A tyrosine on one helix of DNA-directed RNA polymerase subunit Rpo4 was the landmark of this binding site, with a lysine, a histidine and a pair of phenylalanines from a 63-residue minibinder gathered around it. Elsewhere, the binder's first helix lay on a leucine-rich surface of the target, and its third crossed a hydrophobic patch bordered by acidic residues. All structures and effects on binding were computed, not measured.

Target sequence: MAEELDVEILEEKLLSNPEAYKLLKKAVDKIQEREGSVSMLLSKTLHYLSEFSKMEPESSEALRNVLKNMDLKDETIIMIINICPQTLDELRILFELEEKVIDTETAQQILETIKPYCKE

Starting binder sequence: MDMTAVILLIRAVLAGIKVTQEEFKEMIRKNESASRMVGLKARALELRGDKKQLEMHRDFFLN

In silico complex, binder last:
Amino acid sequence: MAEELDVEILEEKLLSNPEAYKLLKKAVDKIQEREGSVSMLLSKTLHYLSEFSKMEPESSEALRNVLKNMDLKDETIIMIINICPQTLDELRILFELEEKVIDTETAQQILETIKPYCKE
Amino acid sequence: MDMTAVILLIRAVLAGIKVTQEEFKEMIRKNESASRMVGLKARALELRGDKKQLEMHRDFFLN
Repeated sequence: MAEELDVEILEEKLLSNPEAYKLLKKAVDKIQEREGSVSMLLSKTLHYLSEFSKMEPESSEALRNVLKNMDLKDETIIMIINICPQTLDELRILFELEEKVIDTETAQQILETIKPYCKE
Repeated sequence: MDMTAVILLIRAVLAGIKVTQEEFKEMIRKNESASRMVGLKARALELRGDKKQLEMHRDFFLN
């Protein structure tokens, strides 16, 4: 039903770990139903995505839109969602993806913006 | 075009392609953007001091 749409989404944007978990879980469930087993790689991938999901998929979509309005590149936004940086030092590692200098005041604002979306 | 490493695997699965873990790691290695993002996440986890998540991340993507 939605698998052709799911493929189109994959070609149009980067996915956060929560979004990727949602899509992969759906595909894996179909494989499990059809074949009665799932490869070790797919099981390990779901486990990885589950352990590194820092927010609900809907929350990651909302945060993506907010961060996009703060003039960040899509790659940087995805890394922020997947890592949920807790300190400026962690956030600054991710700014290596940006082609500009982000001053401390702006970085602090970004860090405060992230907090309500991150589960921990 | 930059992609998270997991997108490469999901695209293969949706296309019906079976992928081994060694093939997955090679797909990442060949994609400069995916490799960079895997490396940056490892650095952030190392800075945070989360040894368990750092090991899981490295085992899944690198080792």

Each variant added one mutation to the best design so far and was compared with it. The first, Lys41 to Gln in the binder's third helix, was expected to enhance affinity. The lysine had hydrogen-bonded to target Tyr48 and rested against Phe52 and Ile83. Glutamine kept Ile83, reached Met79 and formed a hydrogen bond with Asn82. A neutral side chain may have suited these largely nonpolar surroundings better, since burying a charge is costly. Gln41 was carried forward.

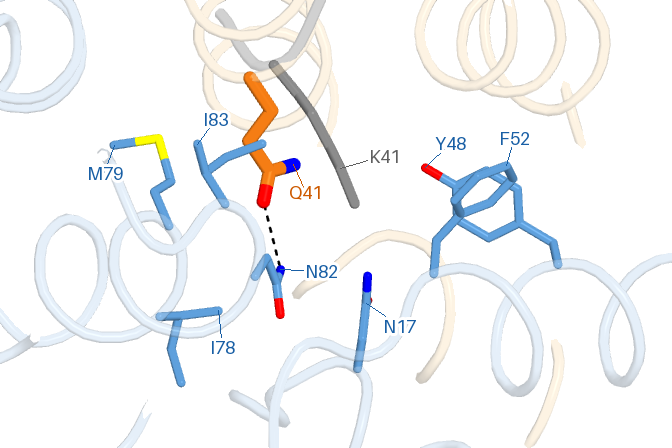
Lys41 to Gln near target Tyr48, Phe52, Met79, Asn82 and Ile83, with the old side chain gray, the new one orange and target residues blue. Only one of the repeated predictions is pictured each time, with dashes for its possible hydrogen bonds; the text counts only contacts that most of the models share.

In the fourth helix, His57 to Tyr left predicted affinity about the same. The histidine had both touched target Tyr48 and hydrogen-bonded to it, whereas the tyrosine kept the contact without the bond. That hydrogen bond therefore appeared dispensable, at least with tyrosine in place. His57 stayed.

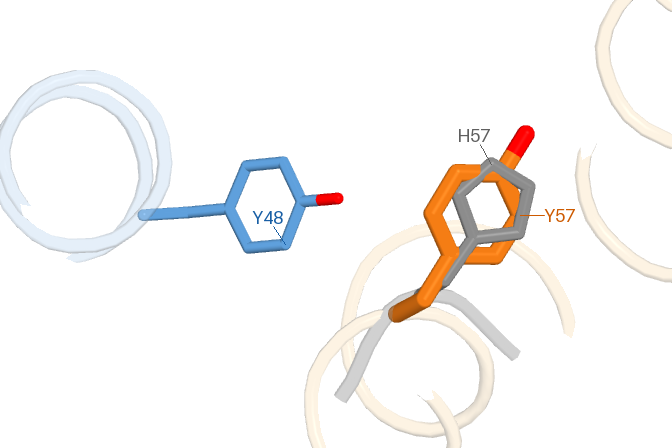
His57 to Tyr beside target Tyr48.

Val19 to Thr, in the loop after the binder's first helix, was expected to make little difference to affinity. Both side chains lay against target Leu41. Threonine has nearly the shape of valine, with a hydroxyl replacing a methyl group, which probably let it fill the same space. The valine was retained.

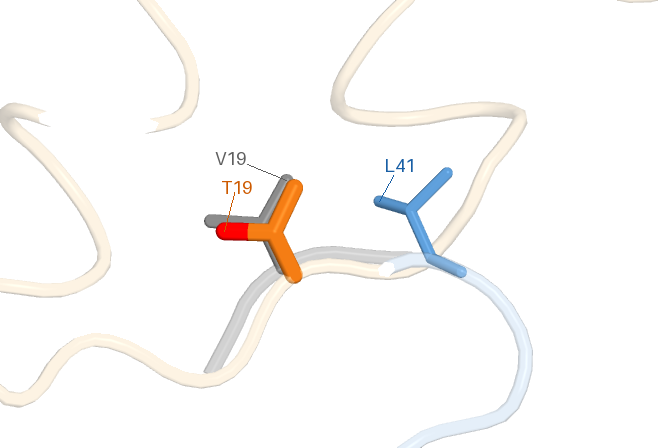
Val19 to Thr next to target Leu41.

No appreciable change in affinity was predicted for Ile10 to Leu in the first helix, and it was not adopted. The isoleucine had touched target Ala20 and Leu24, while the leucine met target Leu10, Leu23 and Leu24. Moving the branch point of the side chain seemed to trade one set of hydrophobic contacts for an equivalent one.

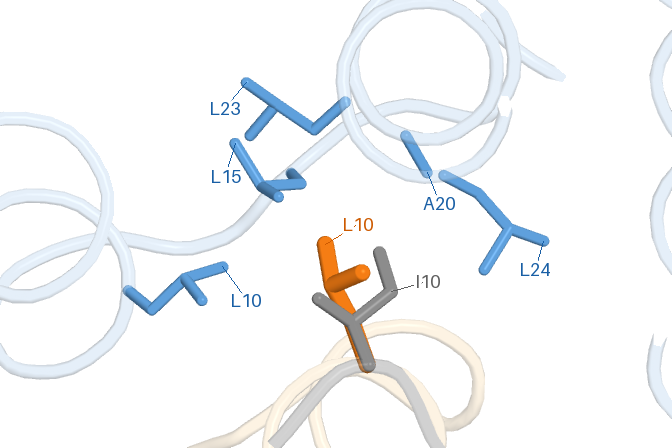
Binder Ile10 to Leu among target Leu10, Ala20, Leu23 and Leu24.

Phe24 to Val, in the second helix, was expected to reduce affinity. The phenylalanine ring had reached target Leu41, but valine made no lasting contact with the target. The shorter side chain presumably left part of that leucine uncovered, although contacts also shifted elsewhere in the interface. Phe24 was kept.

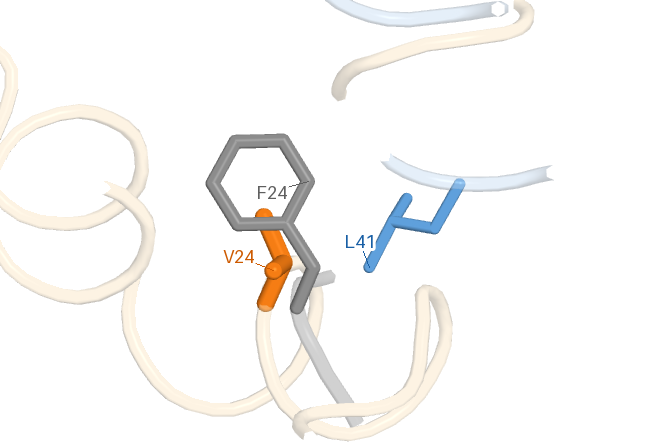
Phe24 to Val, shown with target Leu41.

With Leu40 to Met in the third helix, expected affinity held steady. Methionine preserved the leucine's contacts with target Met79, Glu96 and Leu97 and added Ile93 and Leu94. A flexible chain can reach more neighbors but loses more freedom on binding, which may explain why the wider reach brought no benefit. Leu40 remained.

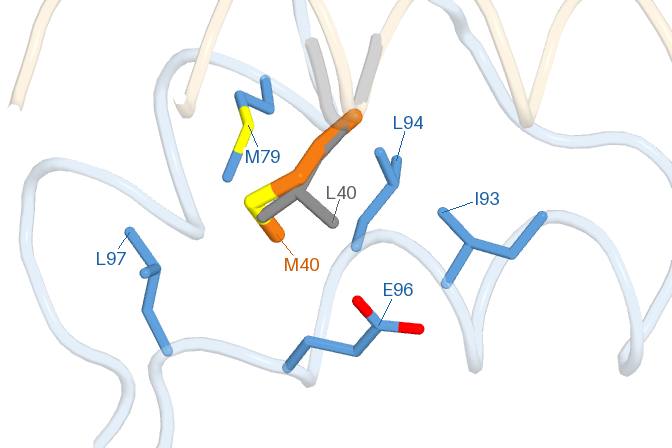
Leu40 to Met amid target Met79, Ile93, Leu94, Glu96 and Leu97.

Farther along that helix, Leu47 to Val was predicted to leave affinity essentially unchanged. The smaller valine touched the same target residues as leucine, namely Asp89, Glu90 and Ile93, so the full length of leucine did not seem necessary here. The mutation was set aside.

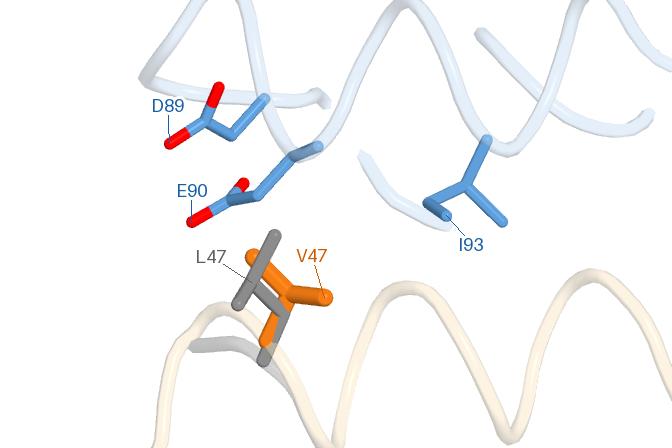
Leu47 to Val facing target Asp89, Glu90 and Ile93.

His57 to Phe, in the fourth helix, was expected to reduce affinity sharply, and the histidine was kept. Phenylalanine still lay against target Tyr48 but could not hydrogen-bond to it. Tyrosine, however, had lost the same bond without penalty, so the local contacts did not explain the difference. One possibility is that this position needed a polar group on its ring, which histidine and tyrosine both carry.

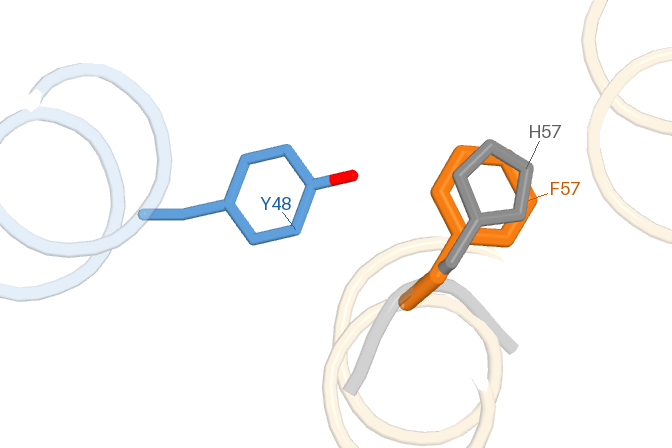
His57 to Phe alongside target Tyr48.

Modelled affinity hardly moved with Gln53 to Phe, also in the fourth helix. The glutamine had touched target Phe52 and hydrogen-bonded to Lys54, while the new ring rested on Glu51 and Phe52. Added surface contact may have offset the lost polar interaction. The design kept Gln53.

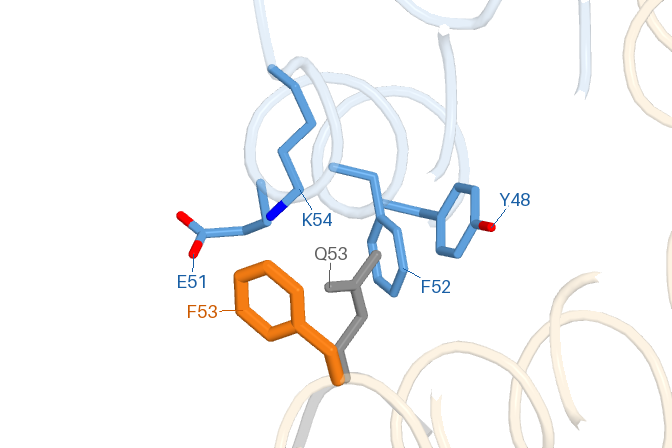
Gln53 to Phe near target Glu51, Phe52 and Lys54.

Arg48 to Glu reversed a charge in the third helix and was expected to reduce affinity greatly. The arginine had formed a salt bridge with target Glu90, donated hydrogen bonds to the backbone of Ile83 and Cys84, and lain against Gln86, despite the like charge of nearby Lys54. With glutamate, the binder could not be reliably placed on the target, so no new contacts could be assigned. A carboxylate cannot donate those bonds and would repel Glu90, a likely reason for the result. Arg48 stayed.

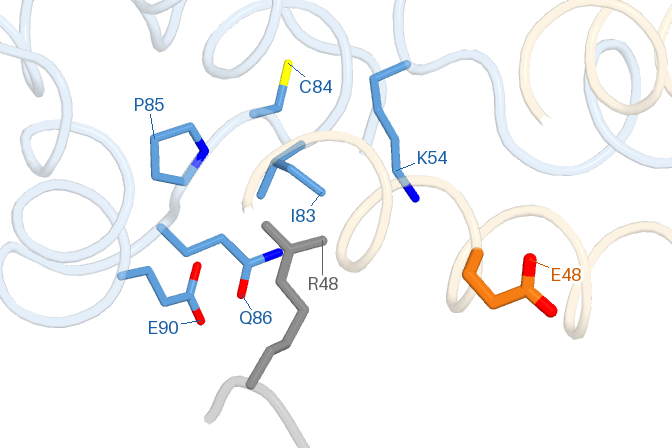
Arg48 to Glu, with the variant laid onto the earlier design's pose, near target Lys54, Ile83, Cys84, Gln86 and Glu90.

Lys52 to Ser, in the fourth helix, had no clear effect on predicted affinity and was not carried forward. The lysine had made a salt bridge with target Glu51, and serine had no persistent partner on the target. Salt bridges exposed to water often contribute little, and this may have been such a case.

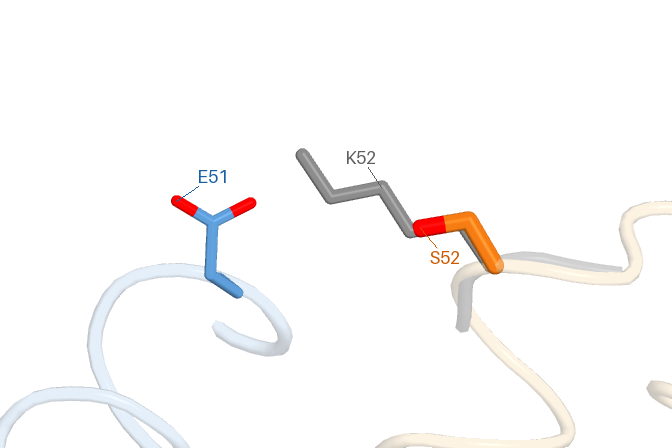
Lys52 to Ser opposite target Glu51.

Back in the third helix, Gln41 to Thr was expected to preserve affinity. Threonine held on to target Ile83 but gave up the contact with Met79 and the hydrogen bond to Asn82. This suggested that the earlier gain at this position owed more to removing the lysine than to any bond made by glutamine. Gln41 remained in the best design so far.

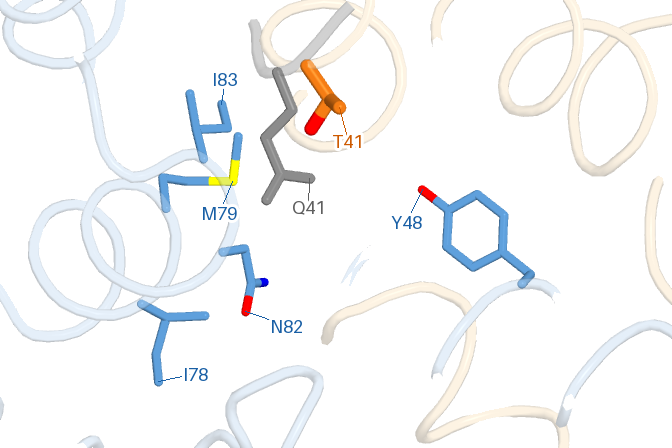
Gln41 to Thr with target Met79, Asn82 and Ile83.

The loop mutation Val19 to Met neither raised nor lowered predicted affinity to any real degree. Methionine touched target Leu41, just as valine and threonine had, and its extra length found no further partner. The position appeared tolerant of both size and polarity, and Val19 was left in place.

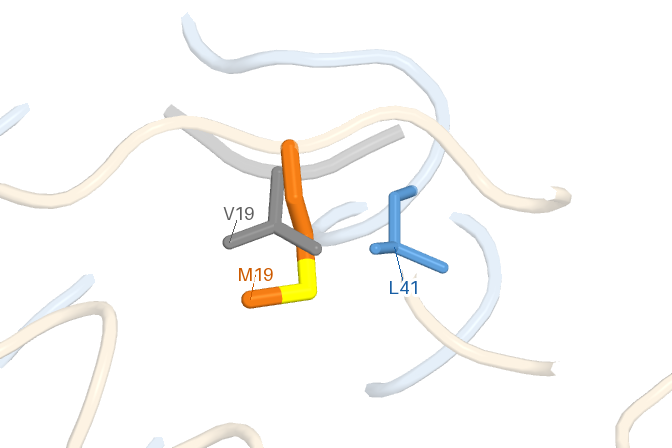
Val19 to Met beside target Leu41.

Ile7 to Gln, in the first helix, was expected to enhance affinity greatly. The isoleucine had offered only nonpolar contact, to target Leu10 and Leu15. Glutamine kept both, added Leu14, and hydrogen-bonded to the target backbone at Leu10, Lys13 and Leu15. Where a helix gives way to a loop, as the target's did here, backbone groups often lack partners, and an amide that both donates and accepts hydrogen bonds probably satisfied them. This variant became the best design so far.

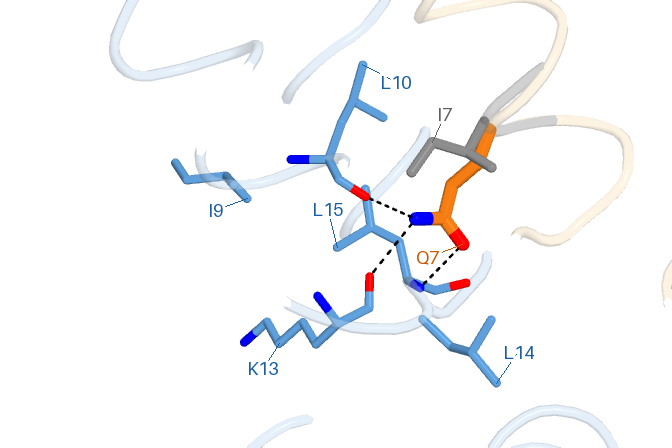
Ile7 to Gln among target Leu10, Lys13, Leu14 and Leu15.

Against that design, Leu47 to Glu in the third helix gave about the same expected affinity. Like leucine, glutamate touched target Asp89, Glu90 and Ile93, though it brought a negative charge close to Asp89. Water may have screened the repulsion, which would fit a partly exposed position that also accepted valine. Leu47 was retained.

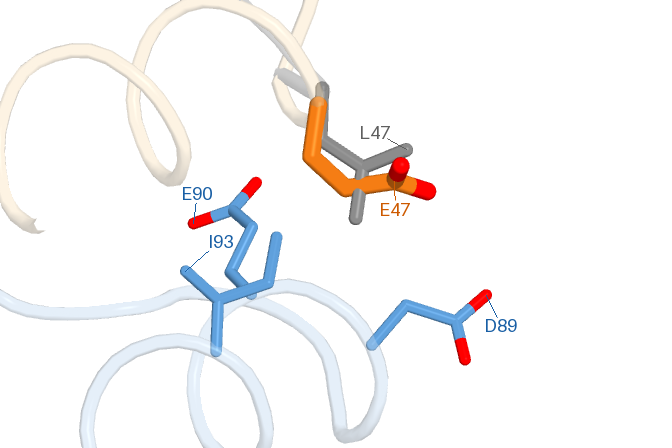
Leu47 to Glu near target Asp89, Glu90 and Ile93.

Asp2 to Ile, in the binder's N-terminal loop, was predicted to be neutral for affinity. The aspartate had sat near the like charge of target Glu75, whereas isoleucine made contact with both Glu75 and Leu14. The exchange looked favorable chemically, but chain ends are often mobile, which may have blunted its effect. It was not adopted.

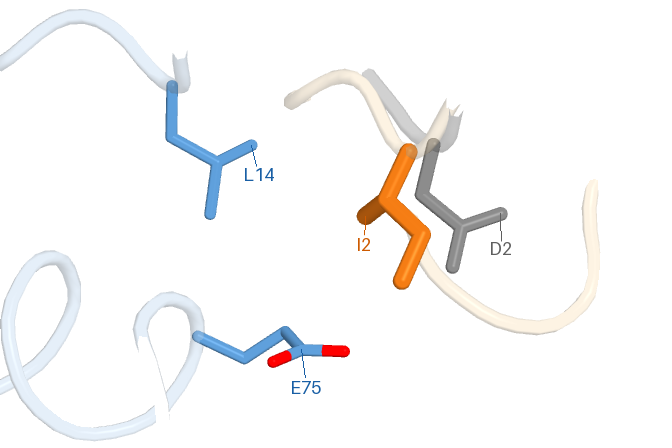
Asp2 to Ile with target Leu14 and Glu75.

For Ser33 to Asn in the third helix, computed affinity stayed level. Serine had only grazed target Glu75, and the longer asparagine settled against it without forming a hydrogen bond. Simple contact with a charged surface residue seemed to be worth little, and Ser33 was kept.

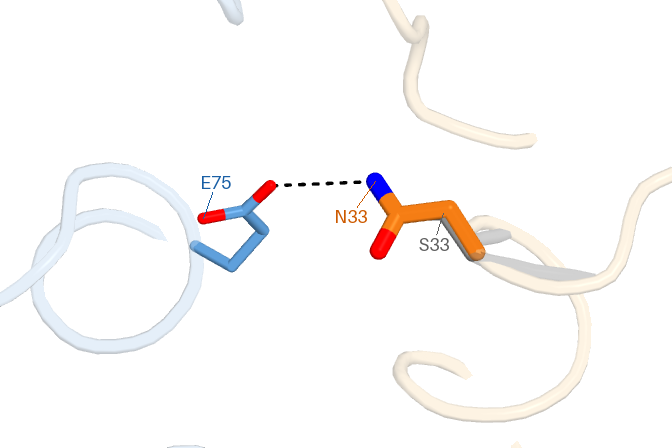
Ser33 to Asn next to target Glu75.

The best design overall combined Lys41 to Gln with Ile7 to Gln. Together they were expected to enhance affinity greatly over the starting binder, and the interface was modelled with confidence.

Final binder sequence: MDMTAVQLLIRAVLAGIKVTQEEFKEMIRKNESASRMVGLQARALELRGDKKQLEMHRDFFLN

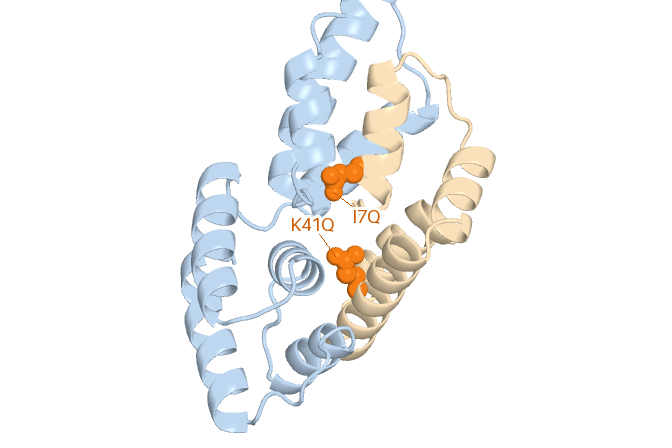
The whole final complex, with the target pale blue, the binder pale orange, and binder Gln7 and Gln41 as orange spheres.

The predictions favored a binder that paired hydrophobic coverage with hydrogen bonds to the target's backbone. At binder position 7 that meant glutamine, reaching the main chain of target Leu10, Lys13 and Leu15. At position 48 it meant arginine, engaging the main chain of target Ile83 and Cys84 and the charge of Glu90. They also favored a neutral polar residue at position 41 beside target Ile83, a large hydrophobic side chain at position 24 to reach target Leu41, and histidine or tyrosine at position 57 against target Tyr48.

The choices to avoid in the binder were glutamate at 48, phenylalanine at 57, valine at 24 and lysine at 41. Positions 2, 10, 19, 33, 40, 47, 52 and 53 tolerated the replacements tried, and merely touching more of the target from them brought no predicted gain in affinity.